The target is the sporulation protein YqfC from Eubacteriales, or possibly one domain of it: MKKNKTKNILIKSIKKGLTEGIELPNEIVLNIPLITIIGKNKIVIENFKNIVQYSNENIKVNTSCGIFEIVGKSLFLKELNKNKILIKGILKQFEFM

The starting nanobody, numbered sequentially rather than by an antibody scheme, is: QVQLVESGGGLVQAGGSLRLSCTASGRTSGIIEIAWFRQAPGKERDRVSAIMWSGGKTWYHDSVKGRFTISRDNAKNTVYLQMNSLKPEDTAVYYCAALVNVDYPTNILEKYWGQGTQVTVSS

All structures here are predicted, and every statement about binding is computed from them rather than measured.

The first mutant carries K111M in the binder's CDR3, where the lysine hydrogen-bonds to the backbone of target L77. In terms of predicted binding, K111M is a large improvement over the starting design. The methionine gives up that bond and packs against target L77 and L80. These strand leucines probably suit a flexible, nonpolar side chain better than a charged one. This mutant becomes the template, the best design so far and the basis for further replacements.

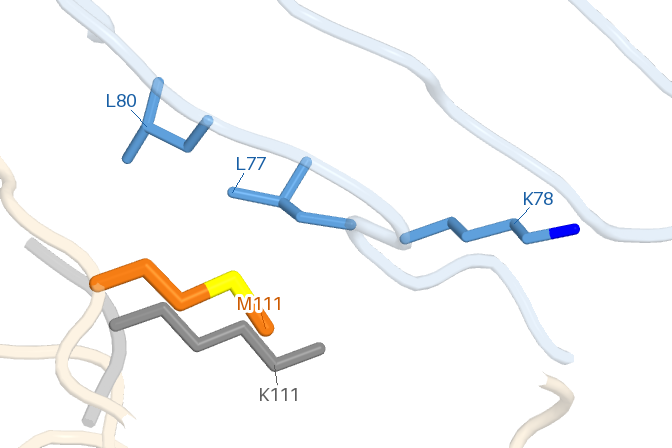
K111M beside target L77, K78 and L80, with the old side chain in gray, the new one in orange and target residues in blue. Dashes in these pictures mark polar contacts in a single prediction; the text follows the consensus of the predictions, so the two can differ.

L109Q replaces a CDR3 leucine that rests against target I51. Against the target, this mutant is predicted to perform better than the template. The glutamine keeps the packing and adds a hydrogen bond to the I51 backbone, which leucine's side chain cannot make and which may explain the gain. Elsewhere, binder E44 gains a salt bridge to target K42, and binder R47 and W59 engage target N56, while hydrogen bonds from binder E33 to N56 and binder T106 to target N50 disappear. L109Q joins the template.

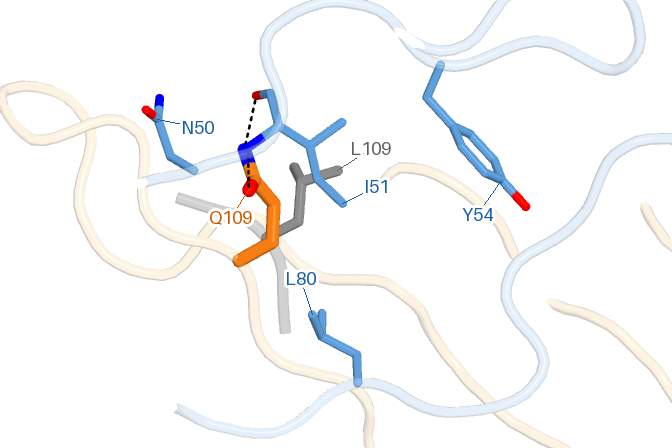
L109Q with target N50, I51, Y54 and L80.

L99F+I108T changes two CDR3 residues: L99 packs against target Y54 and L77, and I108 only grazes target K49 and N50. The models suggest that this mutant may well bind less tightly than the template. F99 extends its contacts to target I51 and L80, T108 stays marginal, and binder D46 gains a salt bridge to target K88. The added contacts do not explain the loss. The ring may crowd the site, but the two effects cannot be separated, and neither replacement is kept.

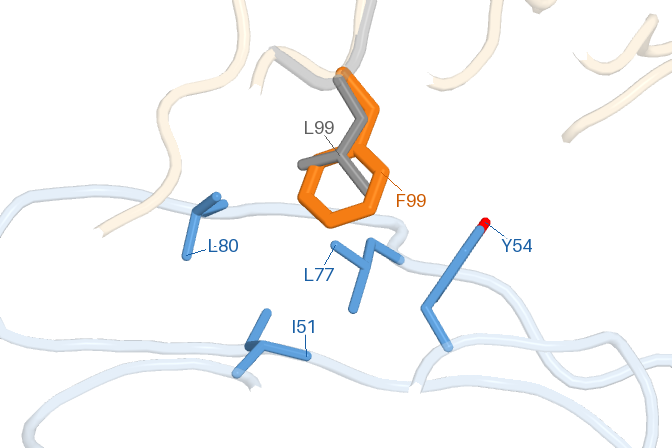
L99F with target I51, Y54, L77 and L80.

E33Y, in CDR1, replaces a glutamate that both hydrogen-bonds to target Y54 and lies against it. For predicted binding, this is a large step backward from the template. No reliable pose emerges, so the new contacts are unknown. Tyrosine is bulkier and uncharged, and may be unable to meet Y54 as the carboxylate does. E33 stays.

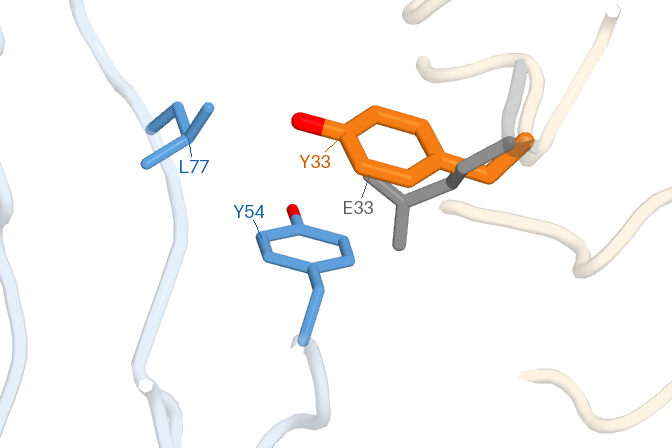
E33Y laid onto the template's pose, with target Y54 and L77.

L99I substitutes an isomer for the CDR3 leucine that contacts target Y54 and L77. The mutant performs on par with the template in the predictions. Isoleucine touches the same residues, and binder M111 now also reaches target E79. The site appears to accept either branching pattern in an aliphatic side chain of this size. The template is unchanged.

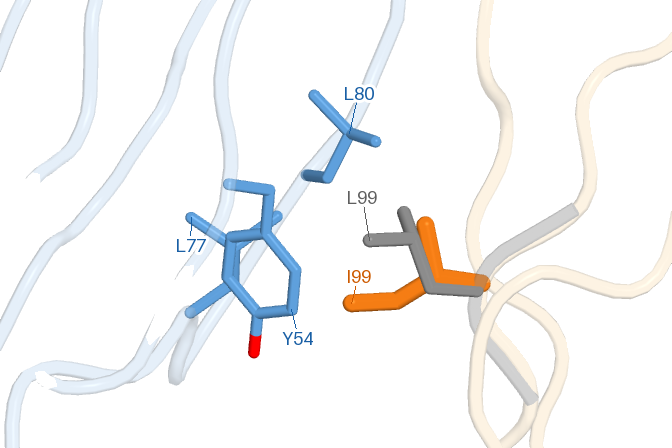
L99I with target Y54, L77 and L80.

L99I+Y104P pairs the same replacement, beside target Y54 and L77, with a proline in place of a CDR3 tyrosine that has no persistent target contact. This mutant may well bind more tightly than the template, according to the models. The contact changes match those of L99I alone, and P104 makes no lasting contact either. Because L99I alone is neutral, the gain points to the proline, at least in combination with I99. It may act indirectly, by restricting the backbone and favoring the bound shape of CDR3. Both replacements enter the template.

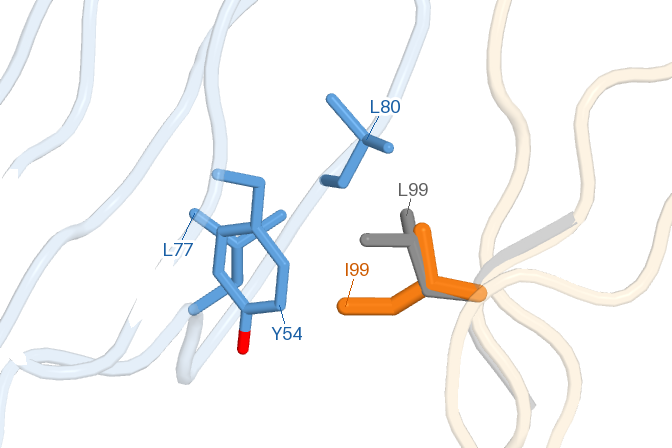
L99I, from the double mutant, with target Y54, L77 and L80.

E33H puts a histidine in place of the CDR1 glutamate that bonds to and packs against target Y54. In terms of computed binding, it falls far behind the template, and the complex cannot be modelled with confidence. Histidine can form hydrogen bonds, as tyrosine can, so that ability alone seems insufficient. The site probably depends on glutamate's charge or shape, and E33 is retained.

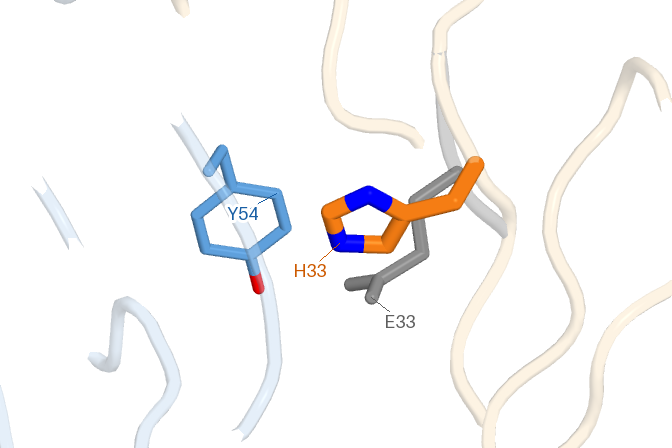
E33H laid onto the template's pose, with target Y54.

M111S shortens the CDR3 methionine, which now lies against target L77, E79 and L80. The mutant is predicted to perform far worse than the template and has no dependable pose. A small, polar serine is probably unable to cover the leucines that methionine reaches. The replacement is discarded.

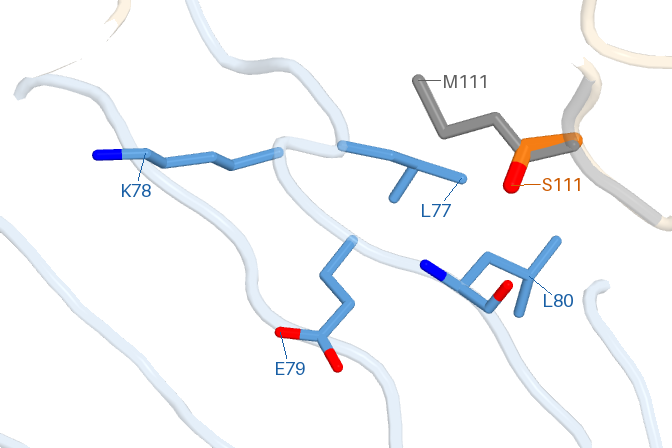
M111S laid onto the template's pose, with target L77, K78, E79 and L80.

I108T+M111R alters both the CDR3 isoleucine at the fringe of target K49 and N50 and the methionine on target L77, E79 and L80. The pair may well bind far less tightly than the template, as the prediction yields no trustworthy complex. Arginine returns a positive charge to the position where methionine outperforms lysine, which makes it a plausible cause, although I108T may contribute. Neither is carried forward.

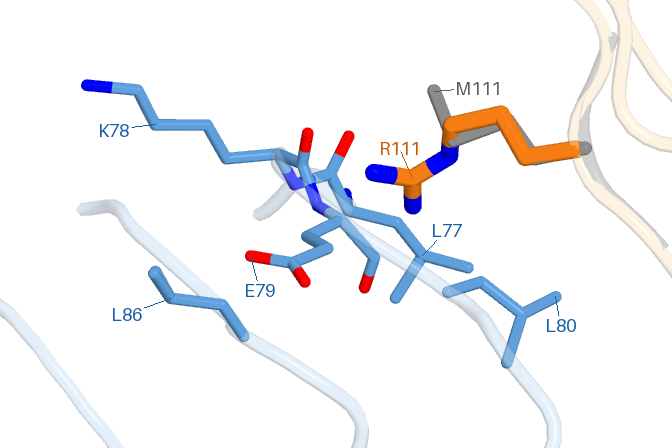
M111R laid onto the template's pose, with target L77, K78, E79, L80 and L86.

I32M+K57S replaces a CDR1 isoleucine that only brushes target Y54 and a CDR2 lysine that forms a salt bridge with E57, in a target loop. For predicted binding, the pair is neither a gain nor a loss. M32 remains peripheral, and S57 has no stable contact. The salt bridge thus seems dispensable, perhaps because water competes for both charges, although compensation by I32M is not excluded. The template stays as it is.

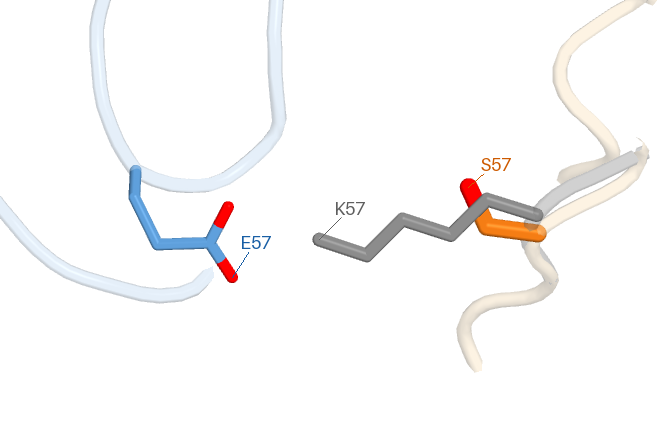
K57S with target E57.

Q109L+M111F changes the CDR3 glutamine that bonds to the backbone of target I51 and the methionine that spans target L77, E79 and L80. Against the target, the modelled mutant performs far worse than the template. L109 keeps only the packing on I51, and F111 touches only L80. Binder E44 also loses its salt bridges to target K42 and K88, and binder R47 its hydrogen bond to target N56. Weaker anchoring at both CDR3 positions may shift the whole binder, but this mutant cannot apportion the loss. It is set aside.

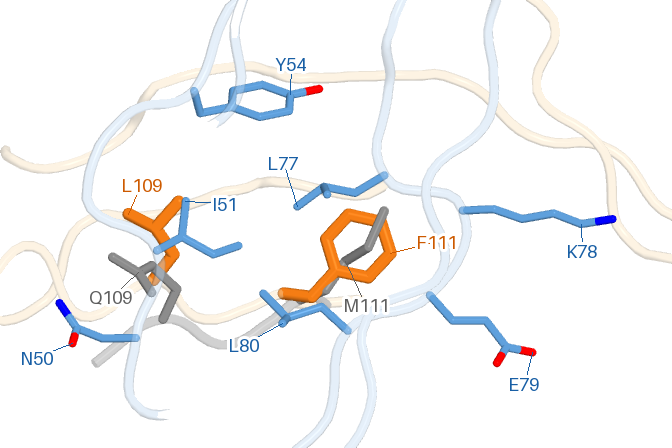
Q109L+M111F with target N50, I51, Y54, L77, K78, E79 and L80.

E33T+M111I places β-branched residues at the CDR1 contact with target Y54 and the CDR3 contact with target L77, E79 and L80. The predictions suggest much weaker binding than the template's, with no credible pose. Both new side chains are shorter than those they replace and may fall short of their partners. Either could account for the result, and neither is kept.

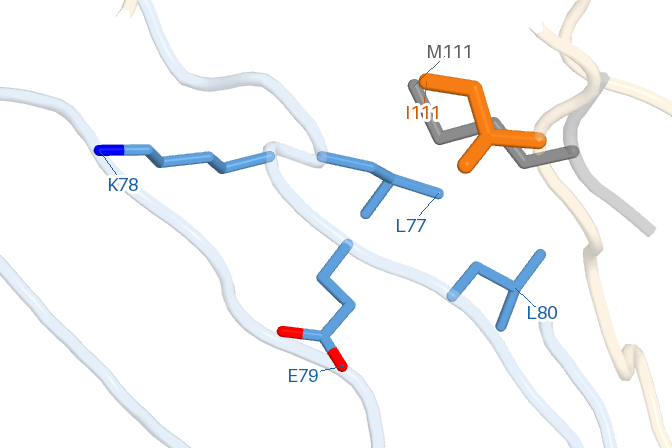
M111I laid onto the template's pose, with target L77, K78, E79 and L80.

M111F is next made on its own, again replacing the methionine on target L77, E79 and L80. In terms of predicted binding, it is a large step backward, and the pose is unresolved. The phenylalanine therefore suffices for a large loss without Q109L. Hydrophobicity is apparently not enough here: a rigid ring probably cannot follow the surface as methionine's slender chain does. M111 remains.

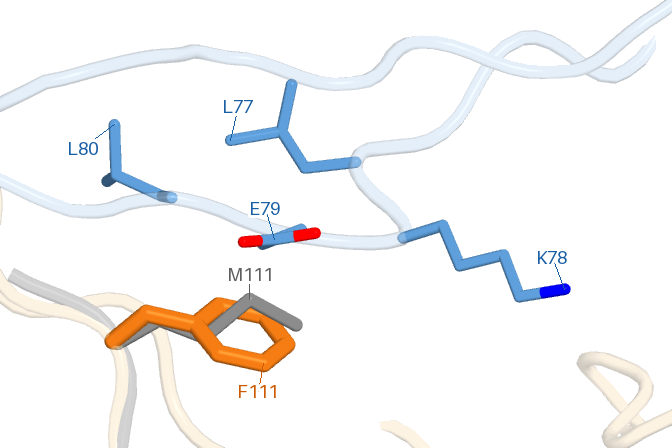
M111F laid onto the template's pose, with target L77, K78, E79 and L80.

M52I+W59L modifies CDR2, where M52 packs against target Y54, and W59 lies against target loop residues N56 and S74 and hydrogen-bonds to S74. This mutant is computed to perform worse than the template. I52 has no sustained contact, L59 keeps only N56, and the bridge from binder K57 to target E57 is lost. New salt bridges from binder D46 to target K78 and K88 do not make up the difference. Reduced CDR2 coverage is a likely cause, though neither replacement is isolated. Both are dropped.

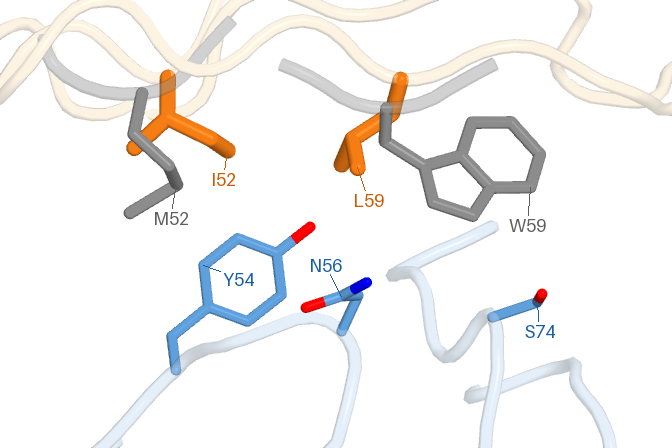
M52I+W59L with target Y54, N56 and S74.

N107G removes the side chain of a CDR3 asparagine that hydrogen-bonds through its backbone to target N50 and also bonds to the backbone of target I51. Taken alone, it may well weaken predicted binding relative to the template. Glycine makes only glancing contact with those residues, and both bonds disappear. Losing the amide and loosening the backbone probably frees this segment from the target strand. N107 is retained.

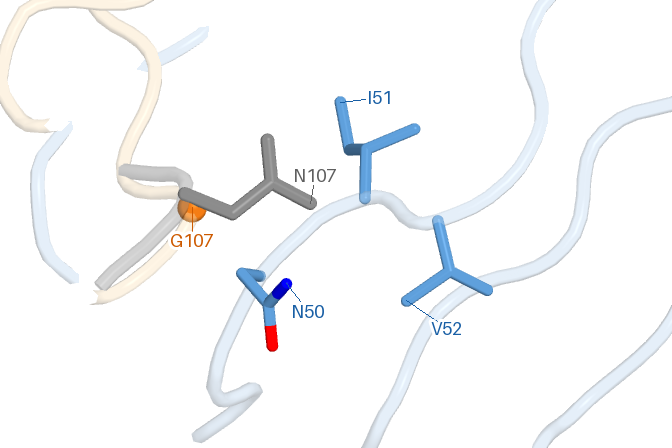
N107G with target N50, I51 and V52.

Q109L, as a single replacement, restores the starting leucine in place of the glutamine that packs against target I51 and bonds to its backbone. For modelled binding, this is a step backward from the template. The packing survives, but the bond does not. Binder T106 and N107 gain hydrogen bonds to target N50 and V52, respectively, while binder E44, M52 and W59 lose their respective contacts with target K42, Y54 and N56. The result mirrors L109Q and supports a role for the amide. Q109 stays.

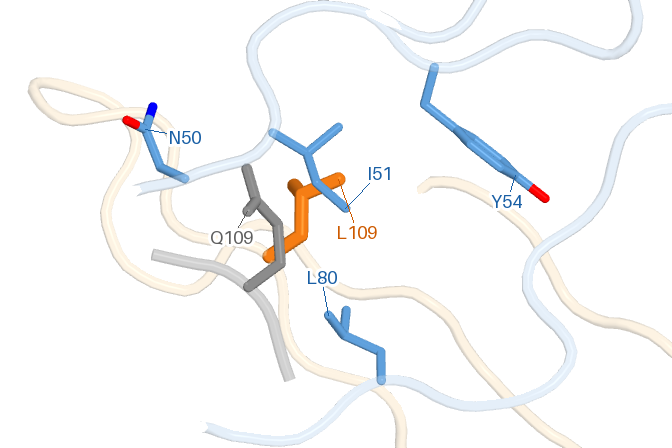
Q109L with target N50, I51, Y54 and L80.

Q109F puts an aromatic ring in place of the same CDR3 amide at target I51. The mutant is expected to perform far worse than the template. F109 spreads over target I51, V52 and Y54, and binder F37 reaches target K78, but the backbone bond is gone. So are the contacts of binder E44 with target K88, binder R47 with target N56, and binder M52 with Y54. The ring probably disturbs the neighboring interface more than its packing repays, and it is not adopted.

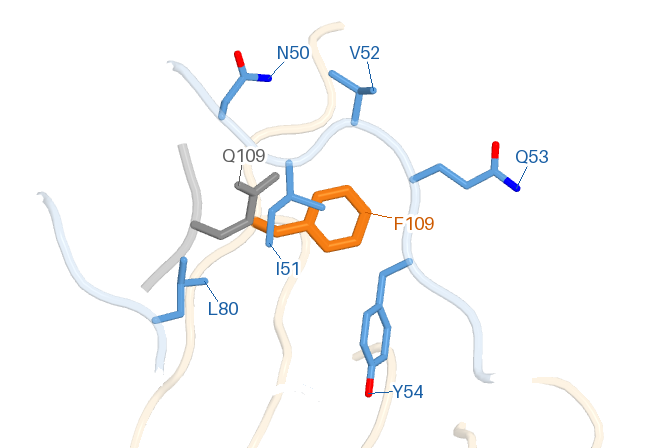
Q109F with target N50, I51, V52, Q53, Y54 and L80.

Q109Y offers a ring with a hydroxyl in place of the glutamine bonded to target I51. This mutant may well bind far less tightly than the template, judging by the models. Y109 covers target I51, V52, Q53 and Y54, and binder F37, N107 and I108 gain packing, yet the hydroxyl does not restore the backbone bond. Binder E44 loses target K42 and K88, and binder R47 loses target N56. As with phenylalanine, extra bulk seems a poor substitute for a well-placed amide, and the template stands.

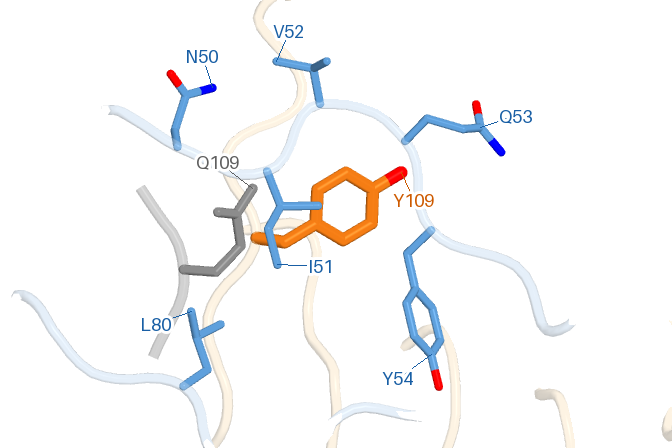
Q109Y with target N50, I51, V52, Q53, Y54 and L80.

The best design overall carries L99I+Y104P+L109Q+M111, with that methionine coming from K111M. It has a confidently modelled interface and is predicted to bind far better than the starting nanobody: QVQLVESGGGLVQAGGSLRLSCTASGRTSGIIEIAWFRQAPGKERDRVSAIMWSGGKTWYHDSVKGRFTISRDNAKNTVYLQMNSLKPEDTAVYYCAAIVNVDPPTNIQEMYWGQGTQVTVSS

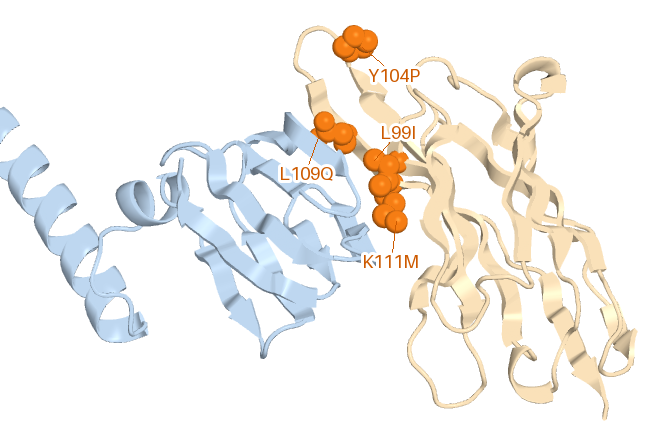
The final complex, with the target in pale blue, the binder in pale orange and the side chains that differ from the start as orange spheres.

The predictions favor a binder whose CDR3 combines aliphatic packing with hydrogen bonds to the target backbone. Binder position 111 prefers a flexible, nonpolar methionine against target L77, E79 and L80. Position 109 prefers glutamine and position 107 asparagine, both bonding to the backbone of target I51. Position 99 accepts leucine or isoleucine against target Y54 and L77, and proline at 104 appears to help without a direct contact.

Outside CDR3, the models favor keeping binder E33 at target Y54 and the CDR2 pair M52 and W59, whereas the salt bridge from binder K57 appears optional. In the framework, F37 and R47 pack against target F76, R45 makes a backbone hydrogen bond to target K78, and E44 pairs with target K42, K78 and K88, although none of these binder positions is tested by replacement. The predictions disfavor aromatic rings at binder positions 33, 109 and 111, serine or lysine at 111, and glycine at 107, even when, as with the rings at 109, the new side chain touches more of the target.